Student: The target is a transmembrane protein from Rhizobiaceae, possibly a single domain of it: MAAKPIVCTPEEVLSFWFEECTSEDWFRSTVKLDEEIYRRFRDTHLALAAGVSDLWRATPGNRLASIIVLDQFPRNIYRGTPLAFATDGLALQEAKAALEVGADQEMPAEWRIFFYLPFEHAENLAEQERAVALFRSLGMDEQIDYALRHRAVIAVYGRFPHRNAMLGRVSTEAEKEYLARPGAGF

The starting nanobody, numbered sequentially, is: QVQLVESGGGSVQPGESLRLSCQASGRTDIINIMAWYRQAPGKQRELVARITSVGFTSYGDSAWGRFTISRDNTRNTVYLQMTSLNVEDTAVYYCNGESGGRDGPGGSISYWGRGTQVTVSS

Predicted structure:
Amino acid sequence: MAAKPIVCTPEEVLSFWFEECTSEDWFRSTVKLDEEIYRRFRDTHLALAAGVSDLWRATPGNRLASIIVLDQFPRNIYRGTPLAFATDGLALQEAKAALEVGADQEMPAEWRIFFYLPFEHAENLAEQERAVALFRSLGMDEQIDYALRHRAVIAVYGRFPHRNAMLGRVSTEAEKEYLARPGAGF
Amino acid sequence: QVQLVESGGGSVQPGESLRLSCQASGRTDIINIMAWYRQAPGKQRELVARITSVGFTSYGDSAWGRFTISRDNTRNTVYLQMTSLNVEDTAVYYCNGESGGRDGPGGSISYWGRGTQVTVSS
């Protein structure tokens, strides 16, 4: 008999991300962190991918937890595979809904980063323009710099060329030149 | 700094097997993806196999069904088991390690080993 999936609570997600992890973990995660997120949260991600329930929208914090599960955790769990991006669209949808009700404004500045990252991850110029505006309103110079760099890539190529190989997309000659530069892919 | 050292290359006859190993040292804690590439004389370097830290694998067309990549995170080692070798598998095999970037995999820092020669001839 297969083991029953263990779906973590929004509070468990927030405690993990903001209390157990560091900012280095968020942006240059380790082998150990990828393994931990895989072990602890894969079932939670699968559950939310199938449908974000009312529990995950019940408070501003719960909304943030859902966005972290949908936007961040697949990048750890499925690093190096197309599945790393599989729920980016759903994460963006939840982020837009959260911003419509002002959920981001009830959170500390450092936590707001994760409400806004789904916009920065979108292969769409309008969403990229929104990401830049949101990060500028937050006022964190490094985050603004990353948002501007993401927008610049989408403005030129319409997509992130560093994802091409992973997604089975054929790179154009211009994209191959971009990919050859030091620091391509941020 | 990350260093990757390959071993296990050599000369074999068609149909035989070889197992390549790659030992990582230094900042191995940030090497989320490990892979084998190869480059035959006169050809471009090509992906053979990739493995993530949690064990997801993918294979290049030339390796599918014959080669197996595996990884031991506690020993910081990646392996390539090659079976049913043929002359076209003759190449320098390179270990590759990637550290994930801010936008996730594929936009990361790459580290390369010096390579190990595999020669398949009768």

Tutor: All structures and effects on binding here are computed predictions, not measurements.

Student: The binder's Gly106, in CDR3, grazes target Met166. Is Gly106Asp predicted to favour or disfavour binding?

Tutor: It does neither. The aspartate rests against target Phe186, but binder Asp103 loses its bonds to target His162 and Arg163. Gain and loss may cancel, and we keep the starting design.

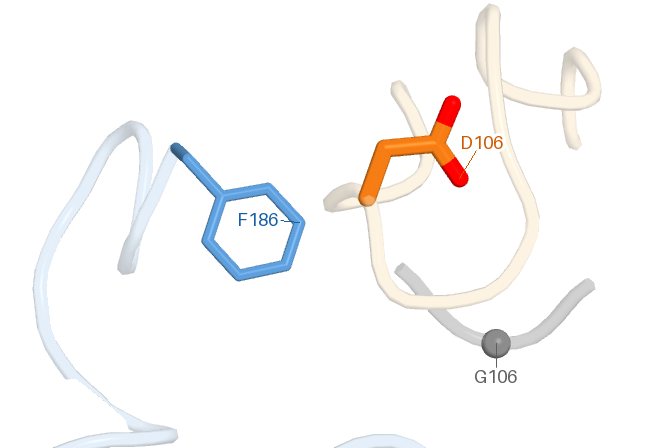
Gly106Asp beside target Phe186, with the old binder laid onto the new pose, the old residue gray, the new one orange and the target blue. Here and below, any dashes link polar atoms that lie close in one sampled model; the text counts only contacts that most of the models share.

Student: Gly100, also in CDR3, just brushes target Arg79. Is the Gly100Asn variant a predicted upgrade or downgrade?

Tutor: A sideways move, so we leave it. The asparagine lies against Arg79 with a backbone hydrogen bond, and binder Ser53 and Arg102 gain hydrogen bonds too. Extra contacts need not improve a design.

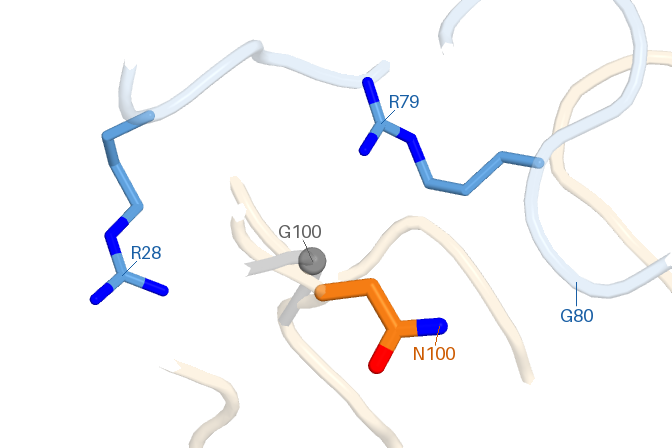
Gly100Asn with target Arg28, Arg79 and Gly80.

Student: Ile30 in CDR1 hardly reaches target Ser29. With Ile30Tyr, is predicted binding increased, decreased or unchanged?

Tutor: Increased, making this the best design so far. The tyrosine lies against Arg28 and Thr30 in a target loop. Ser53 and Arg102 gain the same bonds that brought no benefit with Gly100Asn, so the likelier cause is the broad ring covering surface that isoleucine misses.

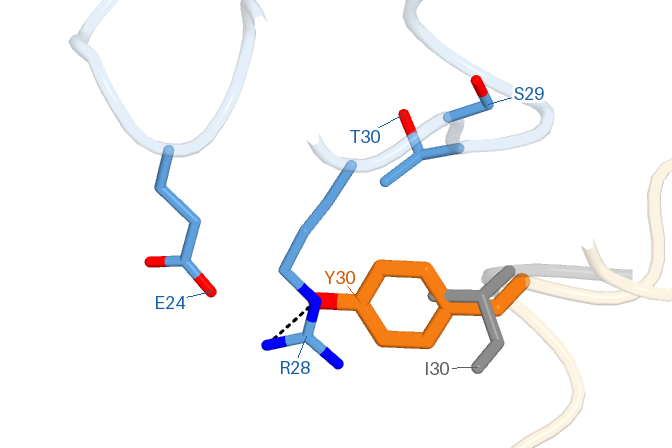
Ile30Tyr with target Glu24, Arg28, Ser29 and Thr30.

Student: Val54 in CDR2 sits against Asp34, Glu35 and Tyr38 on a target helix. Is Val54Lys likely to harm binding?

Tutor: Yes, likely harmful. Despite the nearby acids, lysine keeps only the Tyr38 contact. The pose shifts, and binder Arg50 and Ser53 lose their hydrogen bonds to the target. The spot probably suits a compact side chain, so valine stays.

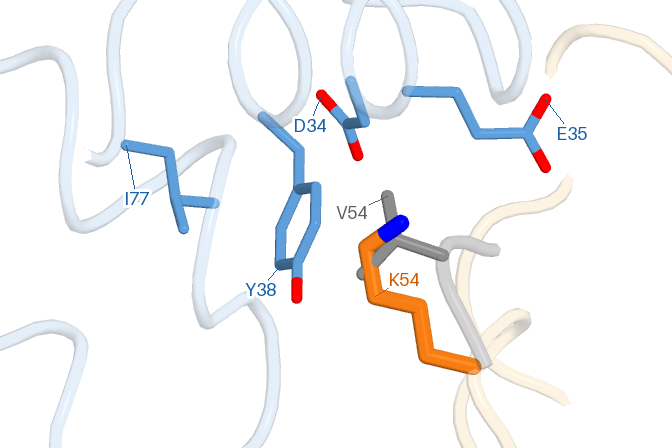
Val54Lys with target Asp34, Glu35, Tyr38 and Ile77.

Student: In the best design so far, CDR3's Pro105 has no consistent target contact. Should Pro105Tyr favour or disfavour binding?

Tutor: It is predicted to favour binding, and joins Ile30Tyr. The tyrosine reaches target Met166, while binder Arg102 trades hydrogen bonds for contact with target Tyr146. The added hydrophobic contact may help, as may freeing the backbone from proline.

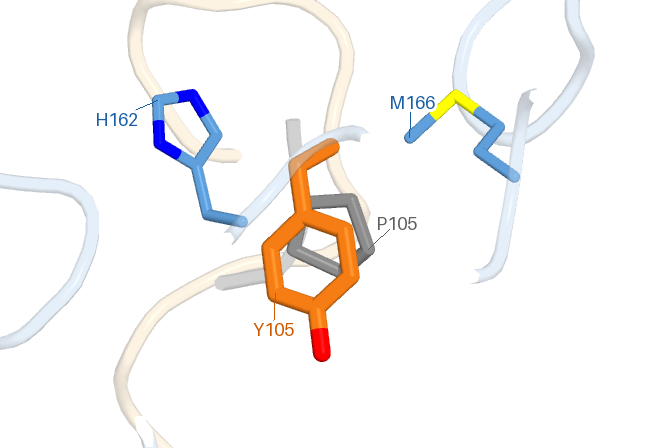
Pro105Tyr with target His162 and Met166.

Student: Phe56 in CDR2 leans on target Tyr38 and Tyr78. Is Phe56Gly an upgrade or a downgrade?

Tutor: A large predicted downgrade, and we discard it. Glycine makes no lasting contact, and new hydrogen bonds from binder Arg102 do not compensate. The packing among aromatic rings appears to be an anchor.

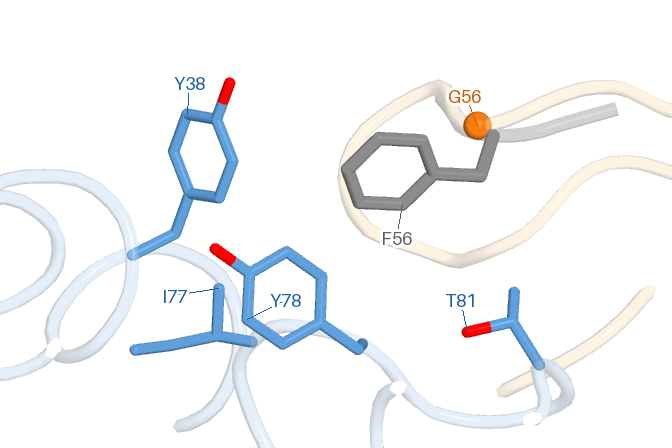
Phe56Gly with target Tyr38, Ile77, Tyr78 and Thr81.

Student: Asn32 in CDR1 hydrogen-bonds to target Asp34 and the Ser29 backbone, and touches Arg79. How would you classify predicted binding with Asn32Leu?

Tutor: Increased, so Leu32 joins Tyr30 and Tyr105 in the best design so far. It gives up those hydrogen bonds but nestles against target Ser29, Thr30, Val31 and Arg79. Binder Tyr105 also gains a backbone hydrogen bond to Arg79 and contact with Gly185. Close nonpolar packing seems worth more here than polar bonds that water could equally supply.

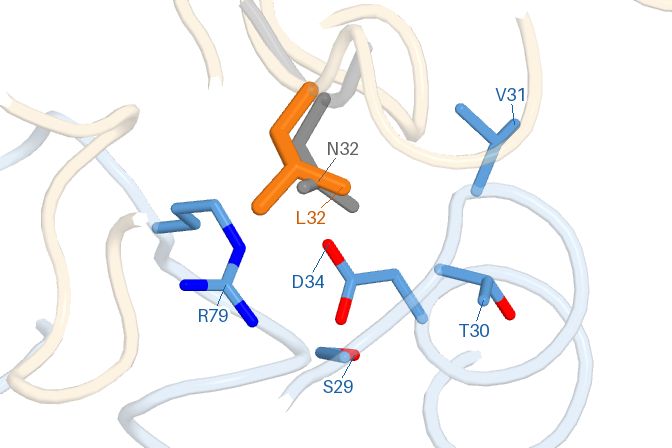
Asn32Leu with target Ser29, Thr30, Val31, Asp34 and Arg79.

Student: Gly104 in CDR3 forms a backbone-to-backbone hydrogen bond with target Gly80. Is Gly104Pro likely to be harmful?

Tutor: Yes, binding is predicted to weaken, and glycine stays. Proline only skims target His121 and His162, and the Gly80 bond disappears. Binder Asp103 loses its salt bridge to Arg163, and Tyr105 its bond to Arg79. Proline has no amide hydrogen and restricts the backbone, which plausibly unsettles this stretch.

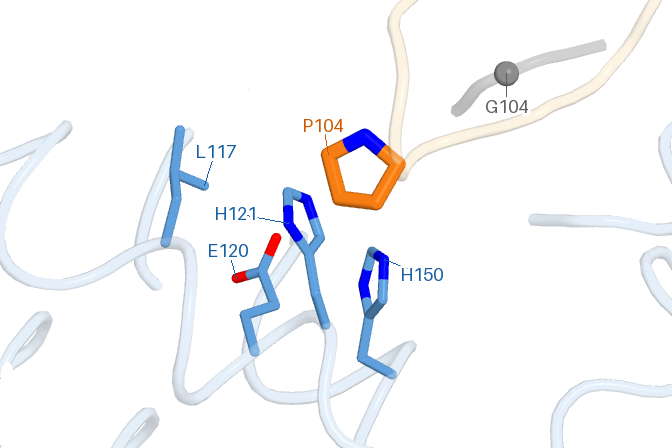
Gly104Pro with target Leu117, Glu120, His121 and His150, the old binder laid onto the new pose.

Student: Asp29 in CDR1 has a similar backbone bond, to target Val31. Does Asp29Thr favour or disfavour binding?

Tutor: Neither, in the prediction, so we retain aspartate. Threonine makes the same bond, suggesting that the main chain matters more here than the side chain.

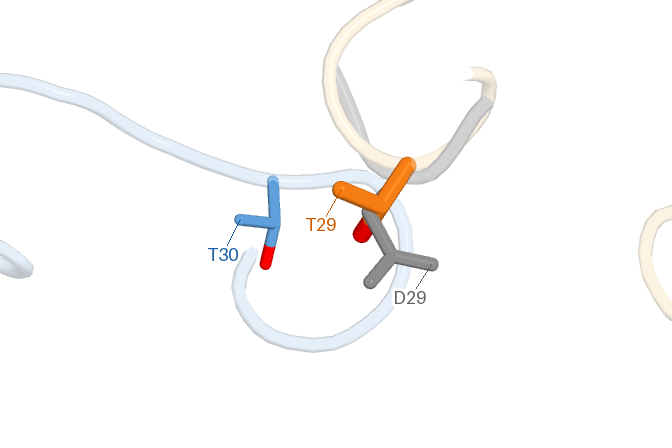
Asp29Thr with target Thr30.

Student: Ser53 in CDR2 touches target Val31 and Asp34, and hydrogen-bonds to the latter. Is Ser53Thr an upgrade or a downgrade?

Tutor: A predicted downgrade, so serine stays. Threonine preserves all those contacts, which leaves the result unexplained. Its extra methyl group might be awkward so close to the helix.

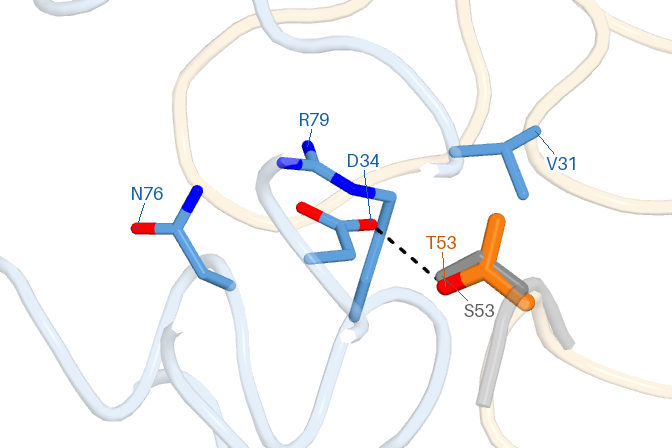
Ser53Thr with target Val31, Asp34, Asn76 and Arg79.

Student: Back to Val54, against target Asp34, Glu35 and Tyr38. Does Val54Met leave predicted binding increased, decreased or unchanged?

Tutor: Decreased, and we keep valine. Methionine touches the same residues, but binder Leu32 loses contact with target Val31. Since both lysine and methionine fare worse, length and flexibility seem a likelier problem than charge alone.

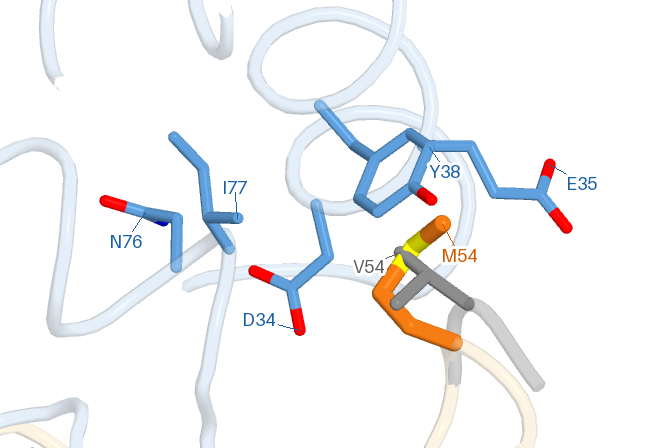
Val54Met with target Asp34, Glu35, Tyr38, Asn76 and Ile77.

Student: And Phe56, against target Tyr38 and Tyr78: is Phe56Pro likely to be harmful?

Tutor: Yes, likely very harmful, so it is dropped. Proline touches target Thr81 instead of the tyrosines, and binder Tyr105 loses its bond to Arg79. Flexible glycine and rigid proline both cost a great deal, which points to their shared loss of the aromatic ring.

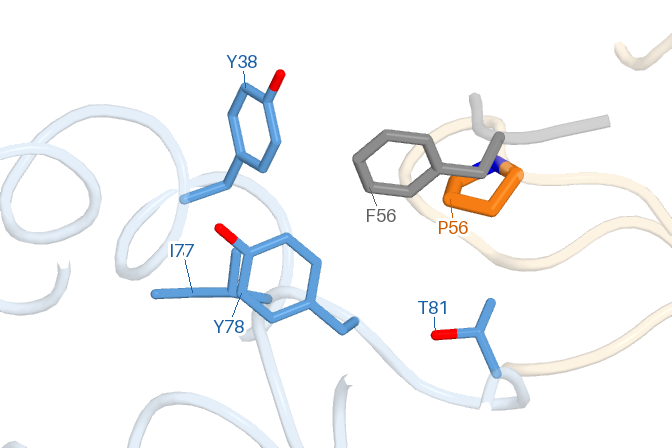
Phe56Pro with target Tyr38, Ile77, Tyr78 and Thr81.

Student: Asp103 in CDR3 forms salt bridges with target Arg75 and Arg163 and a hydrogen bond with His162. Does Asp103Gly favour or disfavour binding?

Tutor: It disfavours predicted binding, so aspartate remains. Glycine loses those interactions and merely grazes target His121. Binder Gly104 and Tyr105 also lose their backbone bonds to Gly80 and Arg79. The carboxylate probably both matches this positive patch and holds the loop in place.

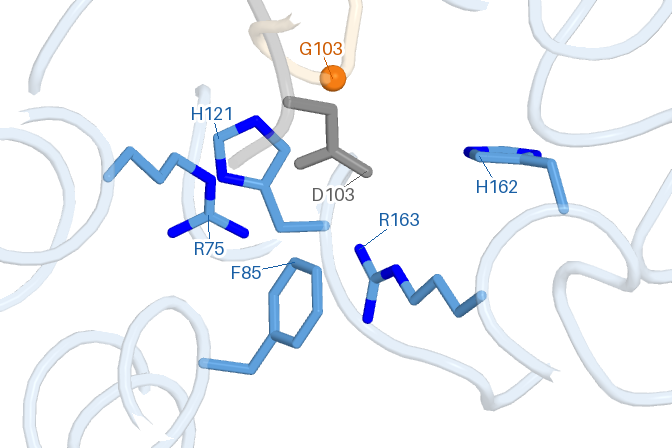
Asp103Gly with target Arg75, Phe85, His121, His162 and Arg163.

Student: Its neighbour Arg102 rests on target Phe27. Is Arg102Asp an upgrade or a downgrade?

Tutor: Neither; it is predicted to be a sideways move, and we don't adopt it. The aspartate touches target Arg75 and forms a salt bridge with Arg79. However, binder Gly104 switches its backbone bond from Gly80 to Phe186, and Tyr105 loses its hold on Arg79 and Met166. The better charge match may be offset by the rearranged loop.

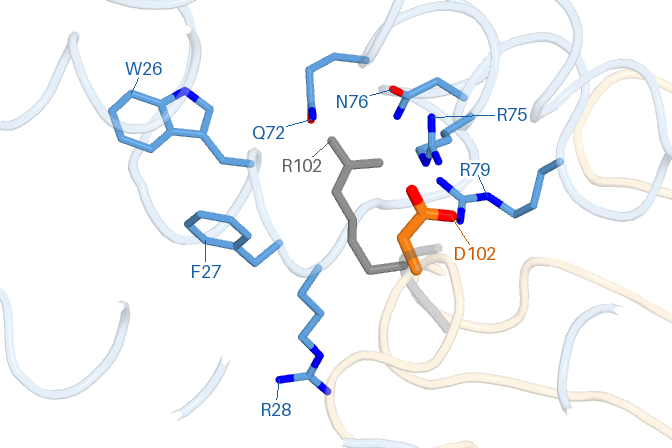
Arg102Asp with target Trp26, Phe27, Arg28, Gln72, Arg75, Asn76 and Arg79.

Student: Tyr105 now touches target His162, Met166 and Gly185, and hydrogen-bonds to the Gly185 backbone and, through its own backbone, to Arg79. How would you classify Tyr105Leu?

Tutor: Predicted binding is essentially unchanged, and tyrosine stays. Leucine loses Gly185 but keeps His162, Met166 and the Arg79 bond. Hydrophobic bulk and an available backbone thus seem to matter more than the aromatic ring or its hydroxyl.

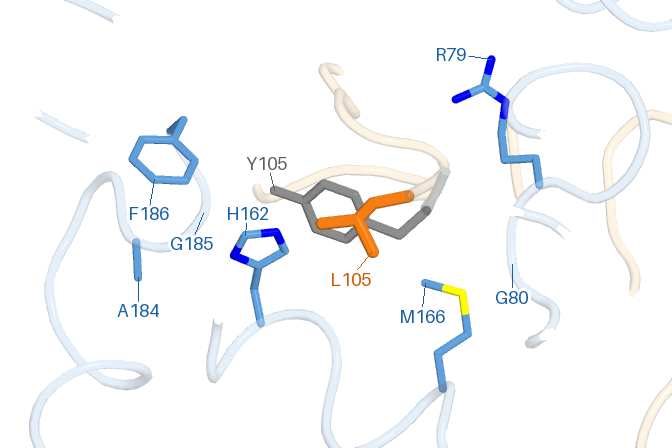
Tyr105Leu with target Arg79, Gly80, His162, Met166, Ala184, Gly185 and Phe186.

Student: Which design comes out best overall?

Tutor: Ile30Tyr/Asn32Leu/Pro105Tyr, which has a confidently modelled interface and is predicted to bind far better than the start. Its sequence is: QVQLVESGGGSVQPGESLRLSCQASGRTDYILIMAWYRQAPGKQRELVARITSVGFTSYGDSAWGRFTISRDNTRNTVYLQMTSLNVEDTAVYYCNGESGGRDGYGGSISYWGRGTQVTVSS

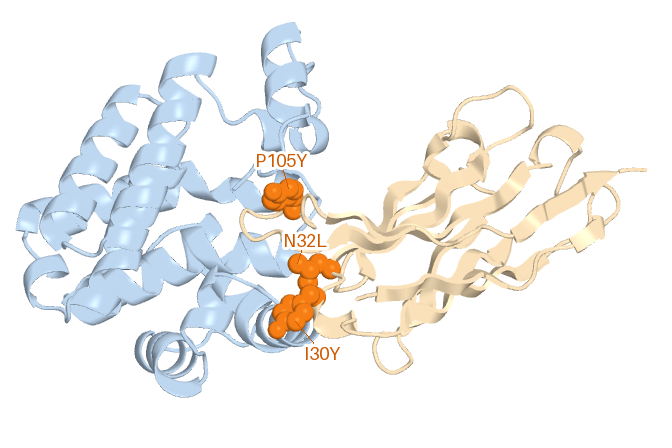
The final complex, with the target pale blue, the binder pale orange and the side chains that differ from the start as orange spheres.

Student: So what does this target want from a binder?

Tutor: In CDR1, the predictions favour broad packing against the target stretch from Arg28 to Val31, with tyrosine at binder position 30 and leucine at 32. In CDR2, they favour an aromatic ring at 56 against target Tyr38 and Tyr78, with compact Val54 and small Ser53 along the helix. In CDR3, they favour an acid at 103 for target Arg75 and Arg163, glycine at 104 for the backbone bond to Gly80, and a bulky hydrophobic residue, tyrosine or leucine, at 105 beside Met166.

Binder positions 29, 100, 102 and 106 tolerate the substitutions tried, without predicted gain. Above all, avoid losing the ring at 56. The predictions also argue against long side chains at 54, threonine at 53, removing the acid at 103, and proline at 104 or 105.